User: The target is endoribonuclease YbeY from an unclassified Chloroflexota bacterium.

Target sequence: MRLGIQVDERFKGGVRESWLQWVVECALSQSAVDRDVEMGIFITDDETVRKLNRDYRGVDEPTDVLSFALTEERSDGESPPFVMPPDGLVRLGEVVVSYPRAAEQAQEKGHIIETEIALLVAHGTLHLLGYDHDRPERERQMRAIEERVLSRVEARGPETGSSDGV

Starting minibinder: MKKLNFREIVEEIEKILKKAPKSNPKEVVKQIQKILEENPVPFATRLISLLKEYEKNGTENLIEQLLQVIKQMKKVKKPHHPRSKRKKKR

Co-folded model of the target and the binder:
């Protein structure tokens, strides 16, 4: 897996790139993807997310996460041609997260910001994989995967002495 | 005060890339990096990575890869919905 990460300088102290990589690997493992993939994460502020939301969705509001898929094709048309890129990576797209909104949501939910960012990144990654919550059955599938990611995030989080130095 | 929207930013980068075969690679990279620094956009990490390779190698293949990213940015239709904002039935 190849993961491109961009974090606004103001927020680099609040999120580690190794954490984001682990979260994406976790989300991919809970989905049906068996191929090597490439995707991006962009963690930024409300203003940047608002502009993207306006430019692409016509909604002039900030939001917590946006997913820009590259593999989406027309309908039940054929998958992308089998002419793979030279590196053999399936290009999923990019997930854009508002750090300030993630921080607010973490406080409201009573968990640490790393957990909230993990949920938002997992949510965005599932959208890049083609999950859709506009339909009840697809929404249930997506929520089930998100719950499994959260369980793994929480199990990893209690580094009962291991993350603290050893 | 002028305010470039996302489409105008992408089109400006595209114009620079189309002239790139006849330009100094270092000058091309400098111009695009400045635009990206002033105008945060999605896929900037991928563009920056390819620009670094282009500065070193200056190949037309890298220009084509950069233009492919630009085409994808222009064709991205509707990003997927936010997680928490879908239900504001108030």
């Amino acid at each position: 897996m190849r993961l491109g990460i961009q974090v606004d300088e103001r927020f680099k102290g609040g999120v580690r790139e190794s954490w984001l990589q682990w979260v994406v690997e976790c989300a991919l493992s809970q989905s049906a993807v068996d191929r090597d993939v490439e995707m991006g994460i962009f963690i930024t502020d409300d203003e940047t997310v608002r502009k993207l939301n306006r430019d692409y969705r016509g909604v002039d509001e900030p939001t917590d996460v946006l997913s820009f898929a590259l593999t989406e094709e027309r309908s039940d048309g054929e998958s992308p041609p089998f002419v793979m890129p030279p590196d053999g990576l399936v290009r999923l797209g990019e997930v854009v997260v508002s750090y300030p909104r993630a921080a607010e949501q973490a406080q409201e939910k009573g968990h640490i910001i790393e957990t909230e960012i993990a949920l938002l990144v997992a949510h965005g990654t599932l959208h890049l994989l083609g999950y859709d919550h506009d339909r009840p059955e697809r929404e249930r599938q997506m929520r089930a995967i998100e719950e499994r990611v959260l369980s793994r995030v929480e199990a990893r989080g209690p580094e009962t002495g291991s993350s603290d130095g050893v | 005060m002028k305010k470039l929207n996302f489409r105008e930013i992408v089109e400006e980068i595209e114009k620079i890339l189309k002239k790139a075969p006849k330009s100094n690679p270092k000058e091309v990279v400098k111009q695009i990096q400045k635009i990206l620094e002033e105008n945060p956009v999605p896929f900037a990490t991928r563009l920056i990575s390819l620009l670094k390779e282009y500065e070193k190698n200056g190949t037309e293949n890298l220009i084509e890869q950069l233009l492919q990213v630009i085409k994808q940015m222009k064709k991205v239709k509707k990003p997927h919905h936010p997680r928490s904002k879908r239900k504001k039935k108030r």

All structures and binding effects here, however plausible, are predicted rather than measured.

What do the binder mutations F43→K, R83→Y and R86→S do together?

Reply: This candidate comes out far behind in the prediction. Originally, binder F43 rests against target F68, L70, G93 and E94, binder R83 lies along target L120 and H123, and binder R86 has no lasting contact. The candidate cannot be placed reliably on the target, so no new contacts explain the result. Putting a charge into a partly hydrophobic site at 43 is a suspect, but is not tested alone.

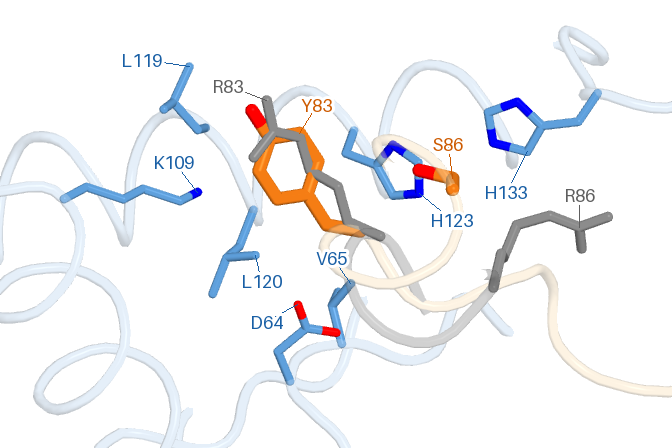
R83→Y and R86→S near target D64, L120 and H123, with old side chains gray, new ones orange and target residues blue. Throughout, dashed lines are the polar contacts of just the one model drawn; only those that persist from model to model count as bonds in the text.

User: And R83→I alone?

Reply: The prediction is essentially level, so the starting design remains the baseline. Isoleucine keeps the backbone hydrogen bond to target D64 and the contacts with L120 and H123. Removing a positive charge near target K109 brings no evident benefit.

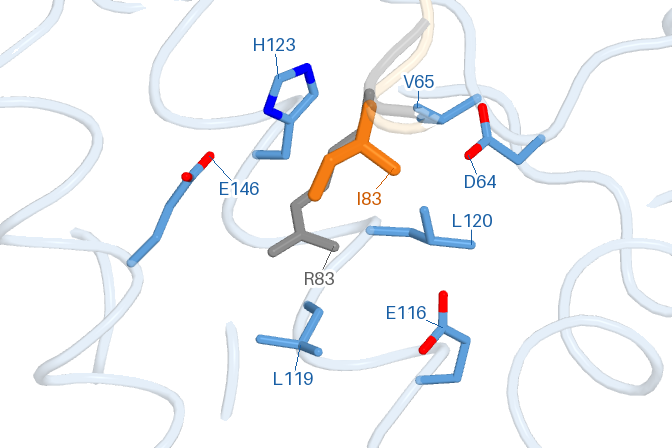
R83→I beside target D64, L120 and H123.

User: How about Q72→E, P79→V and P82→S?

Reply: The candidate comes out about even and is not kept. Binder E72 still touches target L70, while V79 retains target R57, L66 and F68 but loses Y56. Binder S82 trades contact with target T63 for a hydrogen bond to D64, and binder K77 gains a salt bridge to the target's own E72. Gains and losses may cancel.

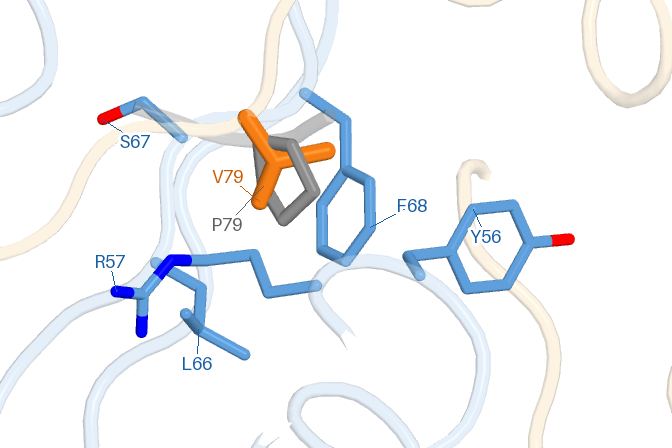
P79→V among target Y56, R57, L66 and F68.

User: What happens with F6→P, R83→S and R86→D?

Reply: This is expected to be a much stronger binder, and it becomes the baseline. Binder F6 touches target L52 and Y56, with a backbone hydrogen bond to D55; P6 simply sits against D55 and Y56. Binder S83 gives up the arginine's contacts, and position 86 still has no steady partner. The binder shifts, bringing its P40 against target T48, K51 and L52. That new seating may explain the gain, though no single mutation can be credited.

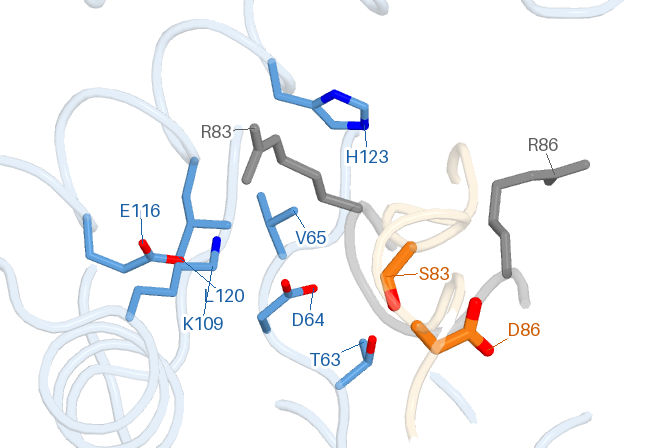
R83→S and R86→D near target D64, K109, L120 and H123.

User: What about V10→L, F43→E and K85→L?

Reply: The modelled interface deteriorates, and the baseline stands. Binder E43 forms a salt bridge with target R91, but loses the phenylalanine's contact with F68 and puts a negative charge beside target E94. That may be a poor trade, although the other mutations could contribute: binder L10 stays off the interface, and L85 only grazes target R143.

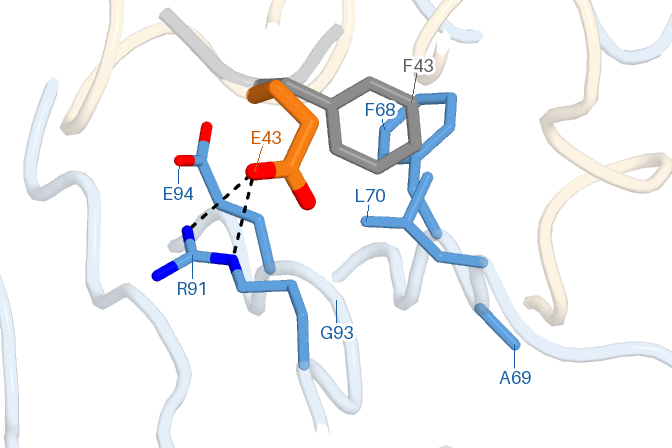
F43→E among target F68, L70, R91 and E94.

User: And P82→S by itself?

Reply: The prediction hardly moves, so proline stays. Its contact with target V65 gives way to hydrogen bonds with D64 and the V65 backbone. Such bonds must compete with water, which may be why they add no clear advantage.

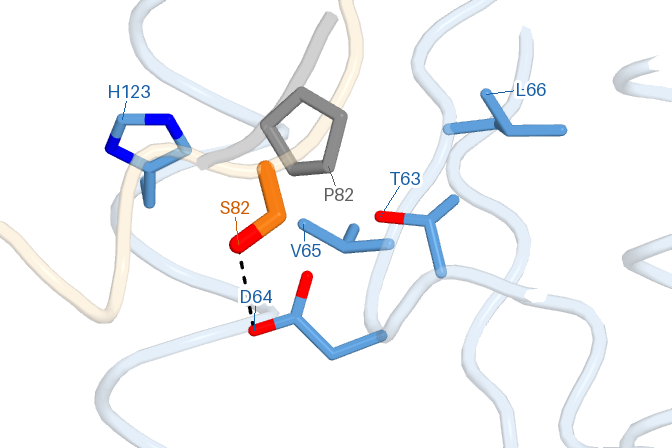
P82→S beside target D64 and V65.

User: What do Q72→L, K78→E and P79→R do?

Reply: They are predicted to destabilize the complex greatly and are dropped. Binder L72 keeps touching target L70, while E78 loses the lysine's faint contact with Y56 and R57. Binder P79 nestles among target Y56, R57, L66 and F68, whereas R79 merely brushes A69 and E72. The binder moves, and its H80 loses target S67 and H127. Since valine is tolerated at 79 in another combination, the site plausibly prefers a compact nonpolar residue.

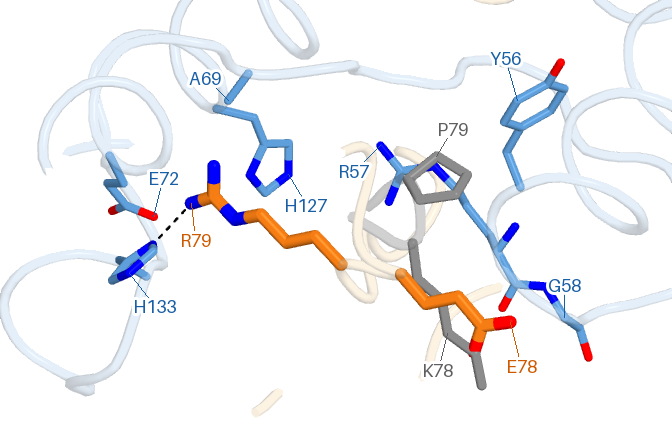
P79→R and K78→E near target Y56, R57, A69 and E72, with the old binder overlaid on the new pose.

User: How does Q68→Y fare?

Reply: It is expected to be a weaker binder, so glutamine stays. Neither side chain at this helical position has a lasting target contact. Binder F43 loses its backbone hydrogen bond to target E94, hinting at an indirect effect, but the contacts do not show why.

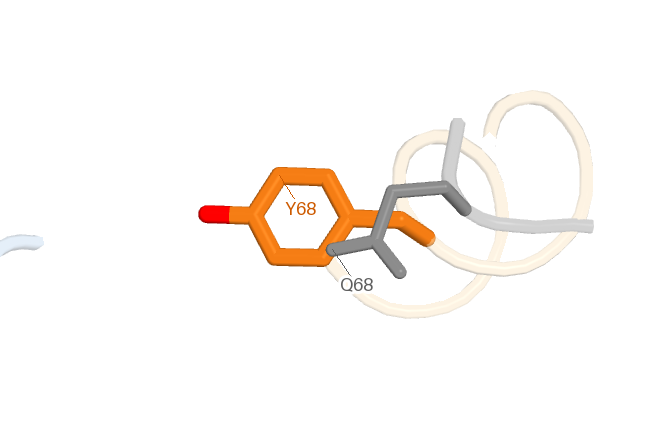
Q68→Y, with no target residue near enough to draw.

User: And S49→R?

Reply: The modelled interface is about as good as before, and the baseline holds. Unlike the serine, binder R49 reaches the target, forming a salt bridge with E38 while approaching the like-charged R2. Binder R46 loses those same interactions, so one arginine seems just to replace the other.

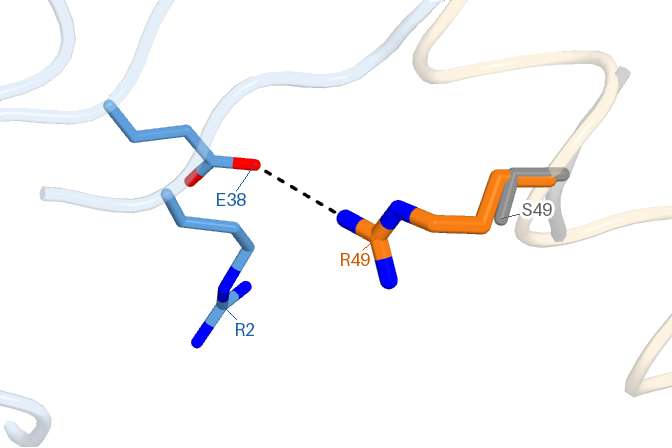
S49→R near target R2 and E38.

User: What about P40→Q?

Reply: It falls far behind in the prediction and is discarded. Glutamine touches the same target residues as proline, T48, K51 and L52, while binder T45 loses its packing against target F42 and E94. These changes do not readily explain so large a drop. Proline's rigid ring may hold this loop in shape.

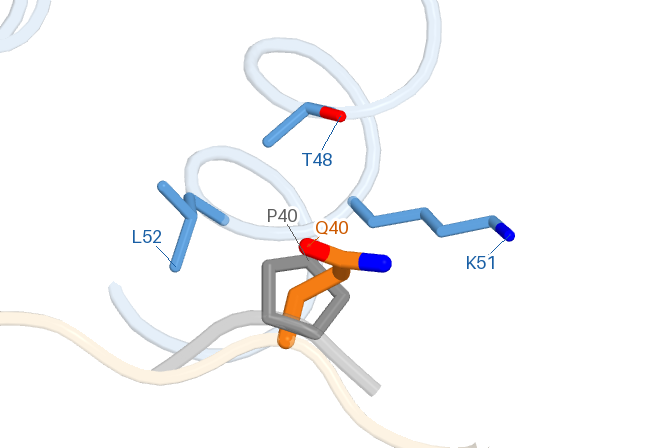
P40→Q against target T48, K51 and L52.

User: What does T45→V do?

Reply: It is predicted to stabilize the complex and joins the baseline. Threonine, in a binder helix, touches target Q6, F42 and E94. Valine gives up the side-chain hydrogen bond to E94, keeps the backbone one, and also reaches target G4, I5 and G40. Binder R46 gains a backbone bond to E94 too. Replacing a hydroxyl with a methyl probably suits this strand surface, where the glycines leave room for close nonpolar packing.

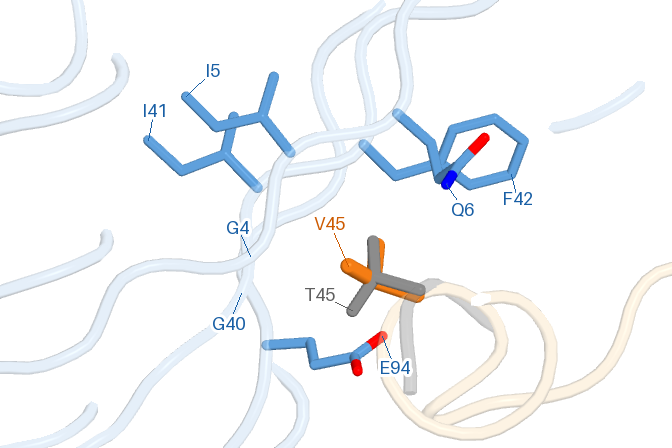
T45→V against target G4, I5, Q6, G40, F42 and E94.

User: How about K3→Q, I48→N and H81→T?

Reply: The modelled interface improves, and all are carried forward. Binder Q3 lightly touches target K51 and R54, where lysine has no steady contact. Binder N48 keeps isoleucine's contact with target Q6 and adds a hydrogen bond. Binder T81 still touches target R57, but swaps histidine's hydrogen bond there for bonds to T63 and the V65 backbone. Short polar side chains seem to suit these partners, though their separate contributions are unknown.

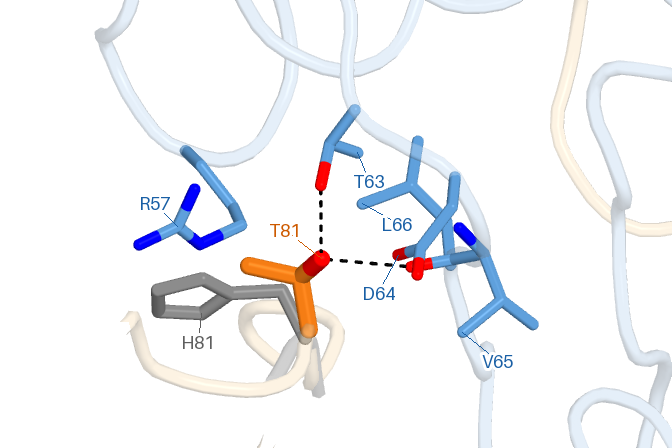
H81→T beside target R57, T63 and V65.

User: And A44→M?

Reply: The candidate comes out level, so alanine stays. Both residues touch target F42 and make a backbone hydrogen bond to E94; the longer side chain finds no new partner.

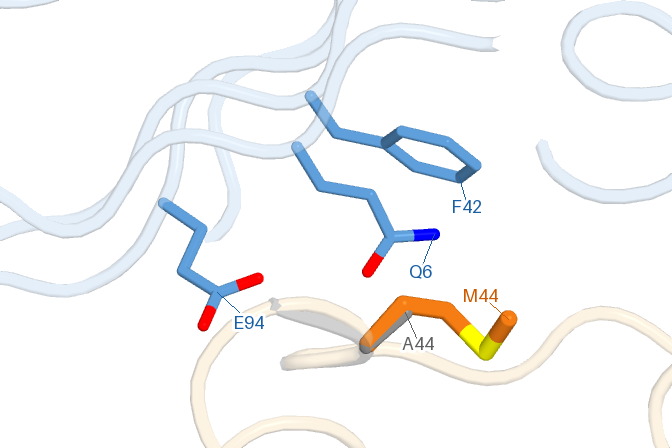
A44→M beside target F42 and E94.

User: What happens with Q3→Y, F43→L and H80→Q?

Reply: This is expected to be a weaker binder and is set aside. Binder Y3 gains a hydrogen bond to target D55, but L43 loses target F68 while keeping L70 and E94. Binder H80 hydrogen-bonds to target H123 and H127; glutamine keeps the H127 bond and the backbone pairing with S67, but misses H123. Either loss could matter.

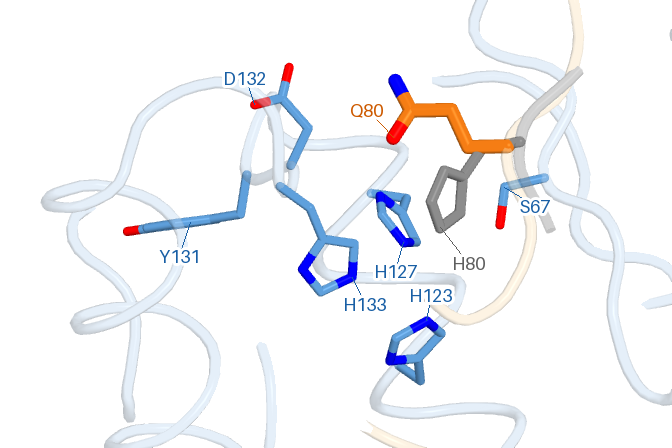
H80→Q near target S67, H123 and H127.

User: What about E38→D, N48→W and H80→N?

Reply: The modelled interface deteriorates sharply, leaving the baseline unchanged. Binder D38 loses the backbone hydrogen bond to target K51, and W48 touches target Q6 without asparagine's hydrogen bond. Binder N80 still pairs with the target S67 backbone and touches H127, but hydrogen-bonds to neither histidine. These polar losses plausibly add up, despite new contacts from binder residues 5 to 7.

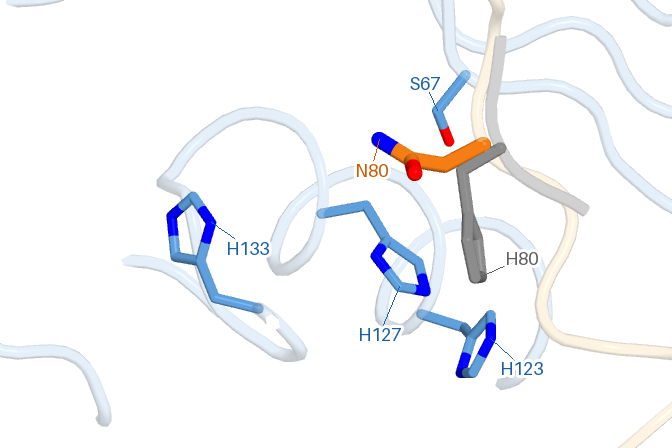
H80→N near target S67, H123 and H127.

User: Which design is best overall, and what does this target want?

Reply: The best carries K3→Q, F6→P, T45→V, I48→N, H81→T, R83→S and R86→D, and is expected to be a much stronger binder than the start.

Final sequence: MKQLNPREIVEEIEKILKKAPKSNPKEVVKQIQKILEENPVPFAVRLNSLLKEYEKNGTENLIEQLLQVIKQMKKVKKPHTPSSKDKKKR

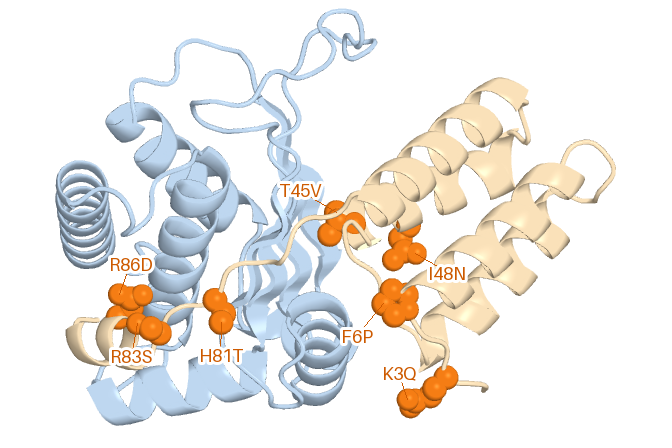
The whole final complex, with the target pale blue, the binder pale orange and side chains that differ from the start as orange spheres.

The predictions favor compact nonpolar residues at binder positions 40 and 45: proline against target T48, K51 and L52, and valine on the strands around target G4 and F42. These have the clearest support, from single mutations. Binder positions 44 to 46 also offer backbone hydrogen bonds to target E94.

Evidence from combined mutations favors P6 against target D55 and Y56, an aromatic F43 reaching target F68 and L70, and a small hydrophobic residue at 79 beside target L66 and F68. Polar partners appear best met by binder N48 at target Q6, H80 at target H123 and H127, and T81 at target T63 and V65.

The predictions argue against glutamine at binder position 40, tyrosine at 68 and, less certainly, charges at 43 or 79 and replacing H80. Extra bulk at 44, a salt bridge from 49 or hydrogen bonds from 82 bring no predicted gain.